# Mutating a minibinder against a SLAP domain-containing protein

Our target was a SLAP domain-containing protein from Alkalihalobacillus, with this sequence: MTLKFEEKWERTISEKDRMLFYEIYKQYPIKLHTVAFAPVRVAINHRGSLLATVLVLNGHDCEWKLNDTILHYCERGELVAVHSFSHSSLVVPPRCAMPWTFIYNSNTFQKEPELKHWEIKFL

We started from this 68-residue minibinder: NELKRLSLTVFFFQMVLLQELSDDKIEKIAKQNRKLDKLTDEDEKIKVLKEILKTARSDGDFFTVRIR

Predicted complex (target, then binder):
């Protein structure tokens, strides 16, 4: 498994942020034949939207693409926000980890985010 | 404290720009990040991070974040 960056991010990423992602990547072993999301950073922006940066861990032997994909943002195992995501730039190569930031607008919140003990998952 | 907050704000700001397929900002972002990579002094880093966010405001972009 290797750490990869989306094309534009590869050309721009700071060394500090690159090392942050490598530290997280080392902590999360790939599970074959599944896609998982390792939590990296979370914040609320000035418009009240939740921004969650993860490593997308693709354990498949083929590319994984973000297309009409429903992802739950959960805290302590409880659903906080849900949204369907599509983005042509997120193409995760086989057996790779790739950083990505998911954005949940406040109108998708089912409860107020605490920004603690969070995860992104399917369901 | 202030360095961490500004660093996170710039991090998310630049992530959003790149993910929105804003090609005209790639070279600007790369230059800003290379400048930051050369700095070791905390006060100098804070100054550059503030300049990045100030430029975003003059371009009509405004961005702040809050975390724990």
């Amino acid at each position: 498994m290797t750490l990869k960056f989306e094309e534009k991010w590869e050309r721009t990423i700071s060394e500090k942020d690159r090392m942050l992602f490598y530290e997280i990547y080392k902590q999360y072993p790939i599970k074959l034949h599944t896609v998982a999301f390792a939590p990296v950073r979370v914040a609320i922006n000035h418009r009240g939207s939740l921004l969650a940066t993860v490593l997308v861990l693709n354990g498949h032997d083929c590319e994984w693409k973000l297309n009409d994909t429903i992802l739950h943002y959960c805290e302590r195992g409880e659903l906080v926000a849900v949204h369907s995501f599509s983005h042509s730039s997120l193409v995760v190569p086989p057996r790779c980890a790739m950083p990505w930031t998911f954005i949940y607008n406040s109108n998708t919140f089912q409860k107020e985010p605490e920004l603690k003990h969070w995860e992104i998952k399917f369901l | 404290n202030e360095l961490k907050r500004l660093s996170l704000t710039v991090f998310f700001f630049q992530m959003v720009l790149l993910q929105e397929l804003s090609d005209d900002k790639i070279e600007k972002i790369a230059k800003q990040n290379r400048k930051l990579d050369k700095l070791t002094d905390e006060d100098e880093k804070i100054k550059v991070l503030k300049e990045i966010l100030k430029t975003a405001r003059s371009d009509g972009d405004f961005f702040t974040v809050r975390i724990r």

The site on the target had a helical side, from Lys8 to Phe21, beside strands carrying Arg41 to Asn45, Leu51, Thr53, Trp100 and Thr101. Loop residues such as His46, His87 and Leu115 bordered it. The binder met this surface with two helices and a C-terminal loop.

Every structure and every change in binding here was computed, and none was measured. Each variant was built on the best design so far and compared with it. Mutations always refer to the binder.

## M15Q + Q19I + F63H

Binder Met15 lay against target Trp9, Gln19 against target His87, Trp100 and Thr101, and Phe63 against target His46. Replacing all three was predicted to be neutral, so we kept the starting design. Gln15 reached the target's Trp100 and Thr101, Ile19 stayed by His87, and His63 moved to Arg47. Gains and losses may simply have balanced.

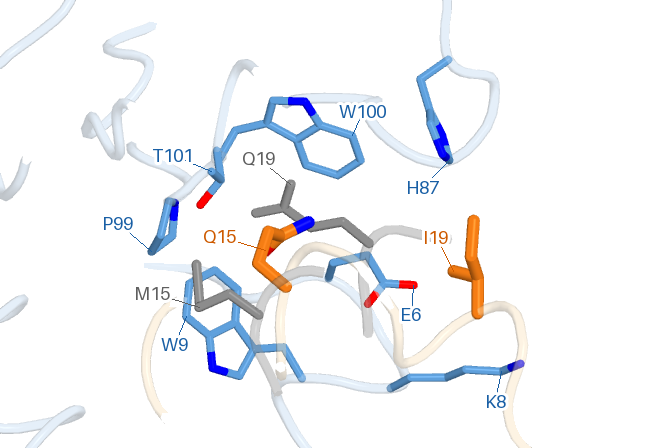
Q19I and M15Q near target Trp9, His87, Trp100 and Thr101, with the old binder overlaid on the new pose; old side chains are gray, new ones orange and target residues blue. Each close-up shows one of several predicted models, with close polar atoms joined by dashes; only those that persist from model to model count as bonds in the text.

## F11L + L21I + D37E

The binder's Phe11 sat among target Asp17, Phe21, Arg41 and Thr53. Its Leu21 touched target His87, and its Asp37 met target Ser14 and Glu15. This variant was predicted to be strongly deleterious and was dropped. No reliable pose emerged. Leucine may have filled the phenylalanine's space poorly, though the other mutations could have contributed.

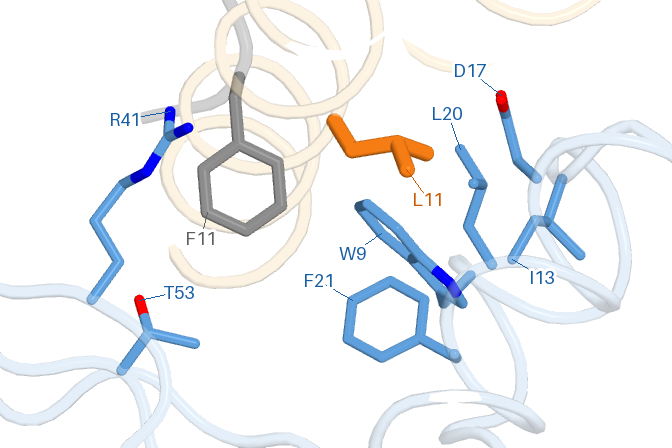
F11L among target Asp17, Leu20, Phe21, Arg41 and Thr53.

## F11Q + F12Y + R66K

Next to binder Phe11, Phe12 covered target Arg41, Val42, Ala43, Leu51 and Thr101, while Arg66 paired backbones with target Ile44. The predicted effect of changing them was strongly deleterious, and we discarded the variant. Its placement was uncertain, perhaps because it put polar groups into two neighboring hydrophobic contacts.

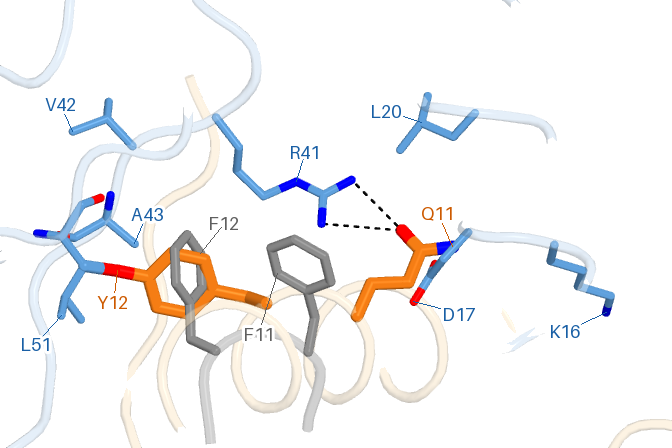
F12Y and F11Q near target Asp17, Leu20, Arg41, Ala43 and Leu51.

## F11V + L21E + I26Y

These mutations replaced binder Phe11, in its niche by target Phe21, along with Leu21, by target His87, and Ile26, against target Lys8 and Arg11. The combination was predicted to be severely deleterious and was set aside. It had no dependable pose. Three different replacements of Phe11 had now shared this result, suggesting that the ring mattered, although none was tested alone.

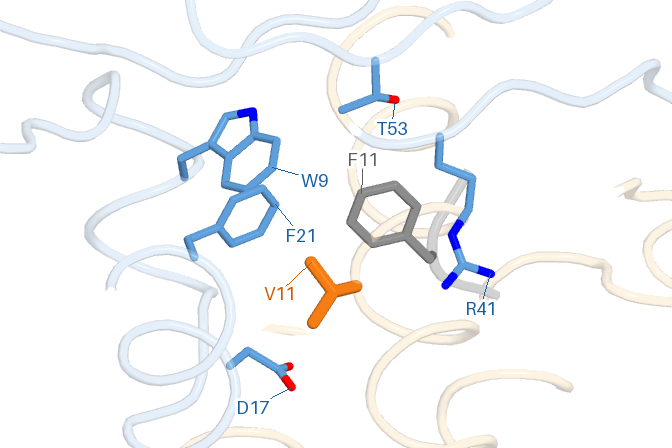
F11V with target Trp9, Asp17, Phe21, Arg41 and Thr53.

## M15Y + I26L

Binder Met15 rested on target Trp9, and Ile26 on target Lys8 and Arg11. This pair of mutations was predicted to be beneficial, giving a new best design so far. Tyr15 kept the Trp9 contact and hydrogen-bonded to target Asp17, while Leu26 also reached target Thr12. Tyrosine plausibly suited a spot with both aromatic and acidic neighbors, but the mutations shared the credit.

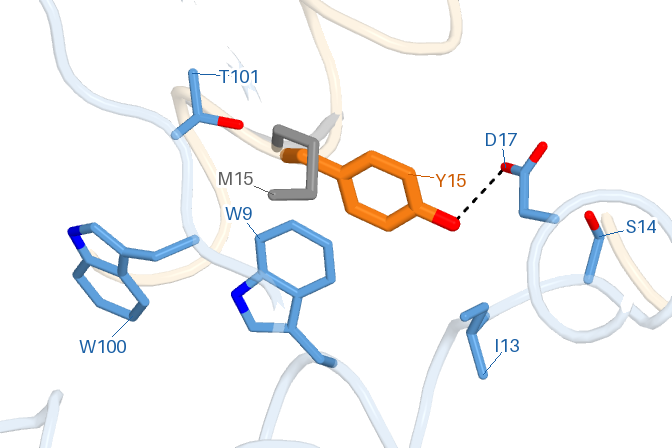
M15Y beside target Trp9, Ile13, Ser14 and Asp17.

## F12Y + N33T + R68I

Binder Phe12 lay across target Arg41 to Ala43 and Leu51. Asn33 hydrogen-bonded to the backbone of target Thr12, and Arg68 touched target Leu115. The variant was predicted to be deleterious and was not kept. Thr33 and Ile68 preserved those contacts, but Tyr12 shifted from target Arg41 and Val42 toward Thr101, and binder Tyr15 lost its bond to target Asp17. The extra hydroxyl may have crowded the strand surface.

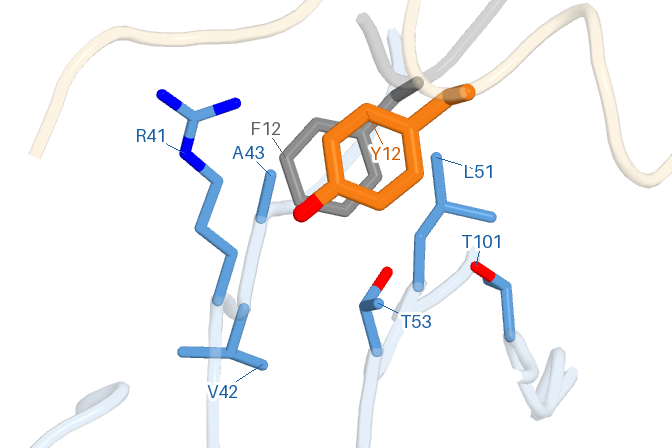
F12Y over target Arg41, Val42, Ala43, Leu51 and Thr101.

## F12D + L26S + R66V

Here the binder's Phe12 left its place over target Ala43, Leu26 its place by target Lys8, Arg11 and Thr12, and Arg66 its place along target Ile44. We rejected the result, which was predicted to be strongly deleterious. No convincing complex formed in the model. Burying aspartate against a largely nonpolar patch was probably costly, and serine offered little packing surface.

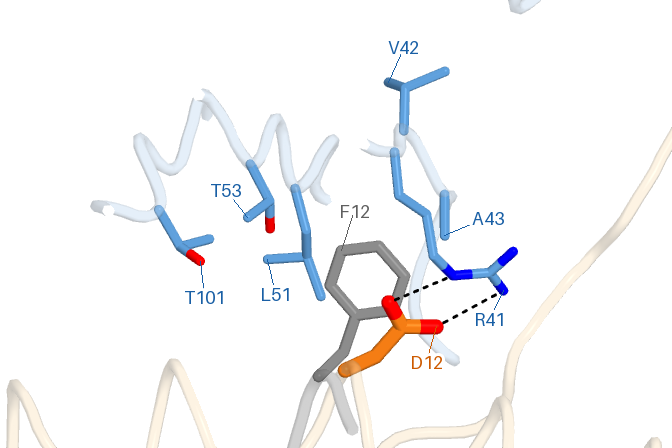
F12D facing target Arg41, Val42, Ala43 and Leu51.

## Y15L + L18E + R66V

Binder Tyr15 bridged target Trp9 and Asp17, Leu18 nestled against target Lys8, Trp9 and Thr12, and Arg66 ran along target Ile44. Mutating them was predicted to be highly deleterious, so the best design so far stood. The pose shifted: Leu15 met target Ile103 and Glu18 met His87, although Val66 kept the backbone pairing. Removing both partners of target Trp9 may have let the first helix slide.

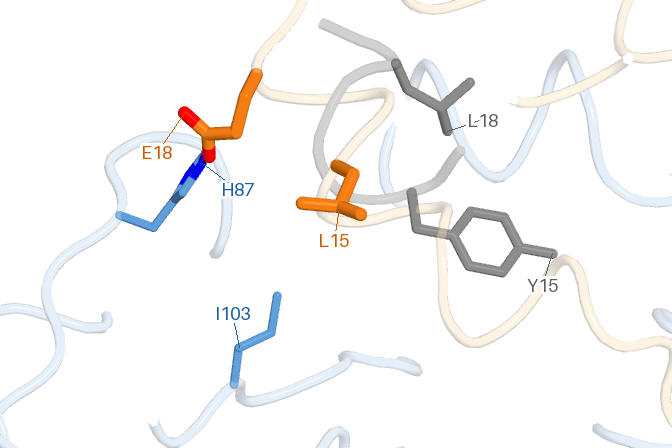
Y15L and L18E with target His87 and Ile103, the old binder overlaid on the new pose.

## D37N + F62T + T64Y

Binder Asp37 hydrogen-bonded to the backbone of target Glu15 and Lys16, while Phe62 and Thr64 made backbone bonds with target His46. The prediction for this set was deleterious, and it went no further. Asn37 lost its hydrogen bonds and Thr62 only grazed His46, though Tyr64 stayed paired. Aspartate may have been the better acceptor for the backbone NH groups at the start of that target helix.

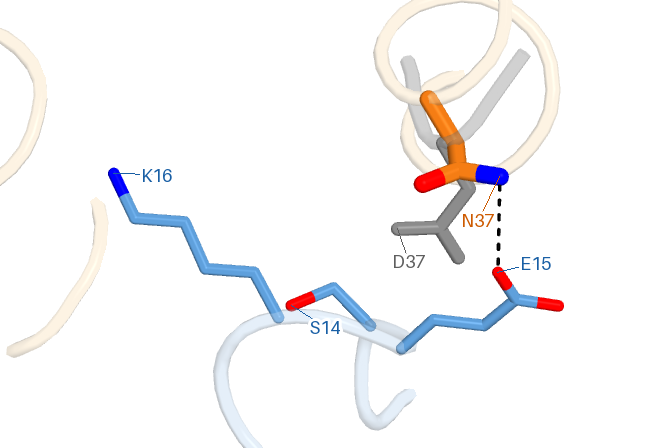
D37N beside target Ser14, Glu15 and Lys16.

## F12E + Q19R + D61Q

Binder Phe12 covered the strand patch around target Ala43, Gln19 hydrogen-bonded to target Glu6, Lys8 and Ser89, and Asp61 formed a salt bridge with target Arg47. The variant was predicted to be strongly deleterious and was abandoned. Without a trustworthy pose, we could only infer that an acid at binder position 12 again fitted poorly, or that the other polar contacts were missed.

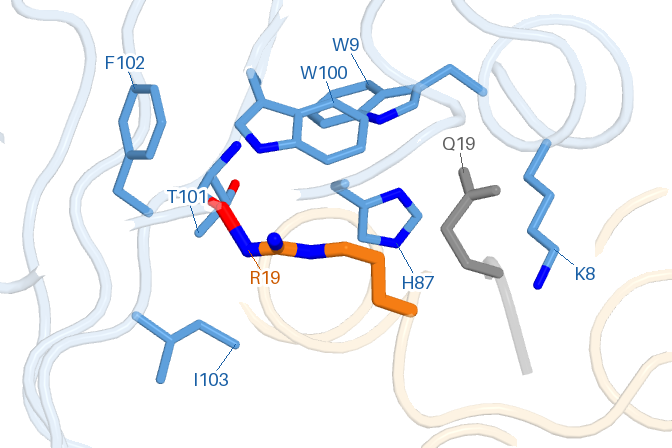
Q19R near target Lys8, Trp9, His87, Trp100 and Thr101.

## V16A + N33Q + R68N

Binder Val16 touched target Ile103, Asn33 met target Thr12 and Ser14, and Arg68 leaned on target Leu115. Together these mutations were predicted to be beneficial, and we carried all three forward. Ala16 settled against target Leu51, Asn68 hydrogen-bonded to the backbone of target Glu114, and Gln33 made little contact. Elsewhere, binder Gln14 gained hydrogen bonds to target Thr12. The smaller alanine may have reseated the helix, and removing a positive charge near target Lys116 may also have helped.

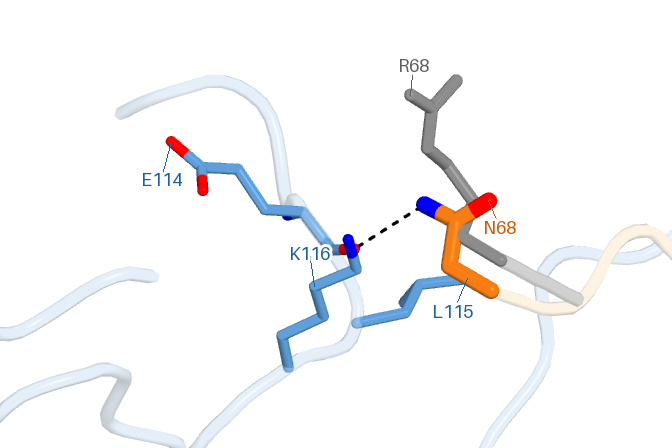
R68N beside target Glu114, Leu115 and Lys116.

## F13Y + L18N + I67T

Binder Phe13 had no consistent partner, Leu18 contacted target Lys8, Trp9 and Thr12, and Ile67 rested on target Ala43. This combination was predicted to be deleterious, and we left it behind. Tyr13 found no partner either, Asn18 retained only Lys8, and Thr67 lost Ala43. Reduced hydrophobic packing was a plausible cause.

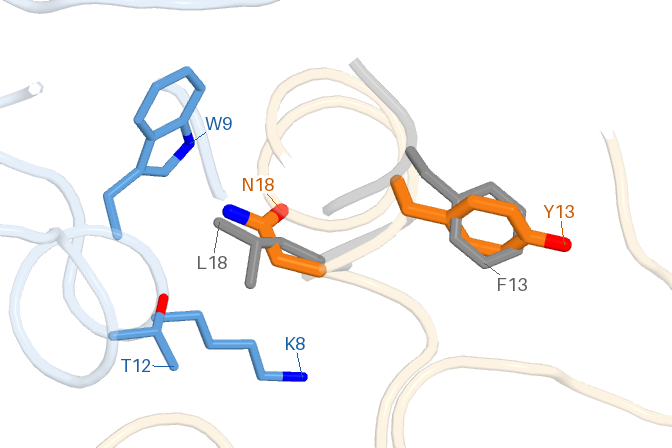
L18N and F13Y, shown with target Lys8, Trp9 and Thr12.

## F12H + L18N + T64P

Binder Phe12 lay on the target's strands, Leu18 by its Trp9, and Thr64 paired backbones with its His46. The net effect was predicted to be neutral, leaving the best design so far unchanged. His12 held target Arg41, Val42 and Ala43 but not Leu51. Asn18 kept only target Lys8, and Pro64, lacking a backbone NH, lost the pairing. New contacts from the binder's tail to target Leu115 may have compensated, but the contacts did not fully explain this tolerance.

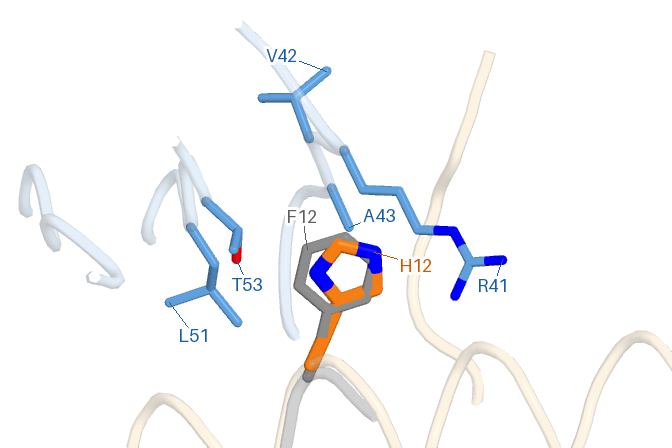
F12H over target Arg41, Val42, Ala43, Leu51 and Thr53.

## D23R + L26D

Binder Asp23 formed a salt bridge with target Arg11, and Leu26 lay against target Lys8 and Arg11. A strongly deleterious effect was predicted, so neither mutation was retained. The binder could not be placed with confidence. Arg23 would likely have repelled the basic patch, while Asp26 removed a nonpolar partner for its long side chains.

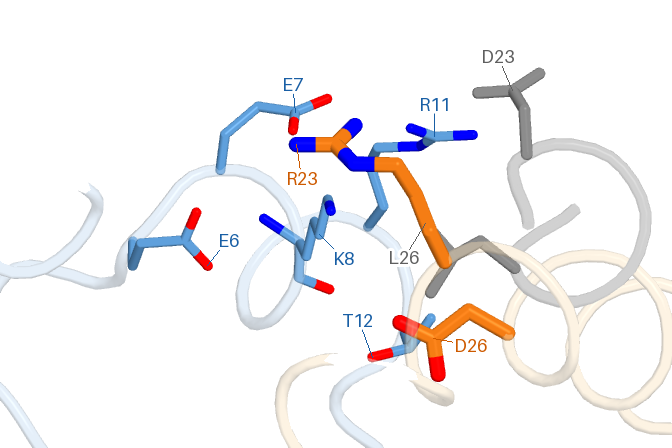
L26D and D23R near target Glu7, Lys8 and Arg11, with the variant overlaid on the earlier design's pose.

## A30G + F63Y

Binder Ala30 touched target Thr12, and Phe63 touched target Asn45 and His46. The pair was predicted to be neutral and was not adopted. Gly30 only brushed the target, but binder Leu26 regained target Thr12, and Tyr63 still lay against His46. Apparently these small changes were easily absorbed.

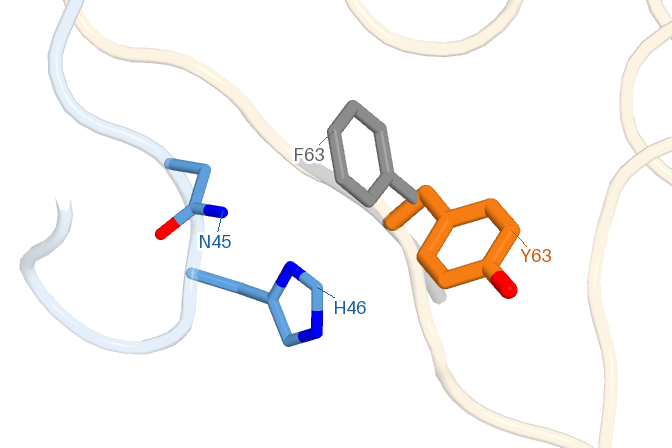
F63Y beside target Asn45 and His46.

## L18P + F63Y

The same mutation of binder Phe63, by target Asn45 and His46, now accompanied a change at Leu18, by target Lys8, Trp9 and Thr12. This pairing was predicted to be deleterious, and we passed it over. Tyr63 kept both contacts, whereas Pro18 held only Lys8. Since F63Y had appeared in a neutral variant, proline was the likelier cause, perhaps by distorting the helix.

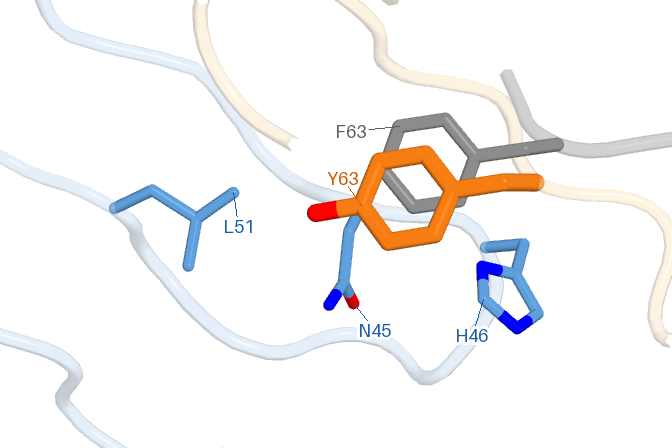
F63Y with target Asn45, His46 and Leu51.

## F12L + L18Q

Binder Phe12 spanned target Arg41 to Ala43 and Leu51, while Leu18 sat against the helix bearing target Trp9. The variant was predicted to be strongly deleterious and was dropped. Leu12 retained only target Arg41 and Ala43, Gln18 traded its packing for a hydrogen bond to target Thr12, and binder Gln19 lost several contacts. Given the earlier tolerance of histidine, a flat ring may have mattered more than hydrophobicity at position 12.

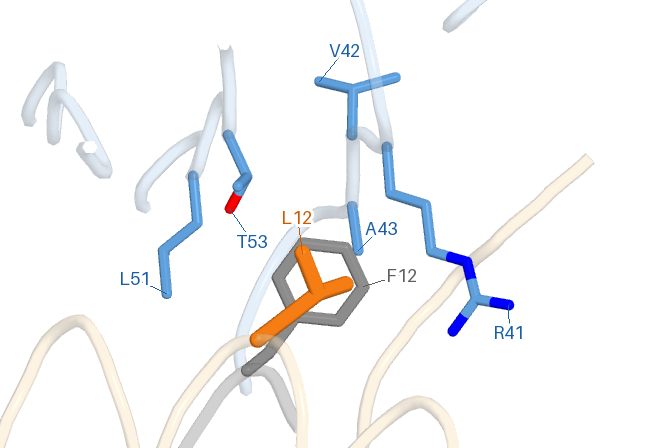
F12L over target Arg41, Val42, Ala43 and Leu51.

## F12H + F13Y + E27D

Binder Phe12 covered the patch around target Ala43, Phe13 lacked a steady partner, and Glu27 scarcely reached target Arg11. These mutations were predicted to be beneficial, and all were kept. His12 held target Arg41 to Ala43, Tyr13 packed against target Asn45 and hydrogen-bonded to His46, and Asp27 formed a salt bridge with target Arg11. Tyr13 had found no partner beside Phe12, so the smaller histidine may have helped it engage, although no variant isolated that effect.

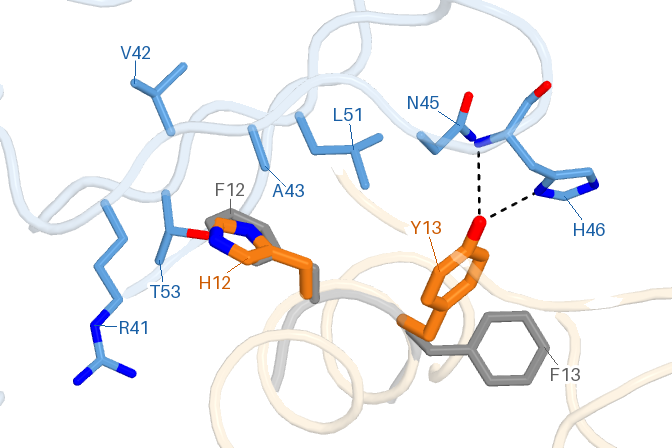
F12H and F13Y with target Arg41, Val42, Ala43, Asn45 and His46.

## The resulting design

That variant was the best overall, with a confidently modelled interface and far better predicted binding than the start. It carried F12H + F13Y + M15Y + V16A + I26L + E27D + N33Q + R68N.

Its sequence was: NELKRLSLTVFHYQYALLQELSDDKLDKIAKQQRKLDKLTDEDEKIKVLKEILKTARSDGDFFTVRIN

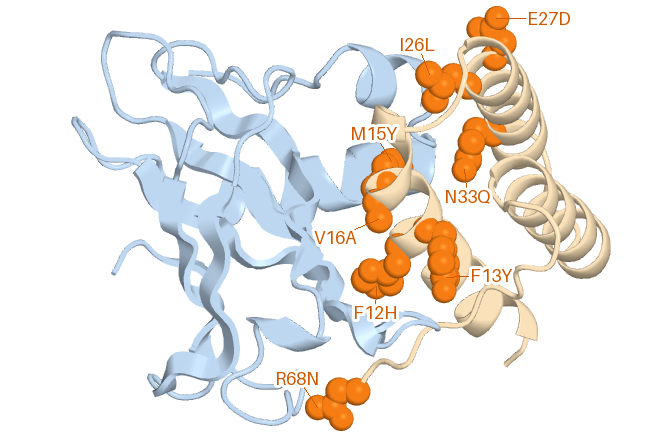
The final complex, with the target pale blue, the binder pale orange and side chains that differ from the start as orange spheres.

## What this target wants

Because mutations came in groups, these preferences remain inferences. On the binder's first helix, the predictions favored Phe11 against target Phe21 and Arg41, and a compact ring, histidine or phenylalanine, at position 12 over target Ala43. They also favored tyrosines at 13 and 15, reaching target His46 and Asp17, a small residue at 16, and leucine at 18 beside target Trp9.

On the second helix, they favored aspartates at 23 and 27 facing target Arg11, with leucine at 26 and aspartate at 37. The binder's tail ran along target Ile44 to His46 through backbone bonds and ended in an uncharged asparagine near target Lys116.

The predictions argued against losing the ring at binder position 11, placing an acid, leucine or tyrosine at 12, putting proline at 18, or turning a positive charge toward target Arg11.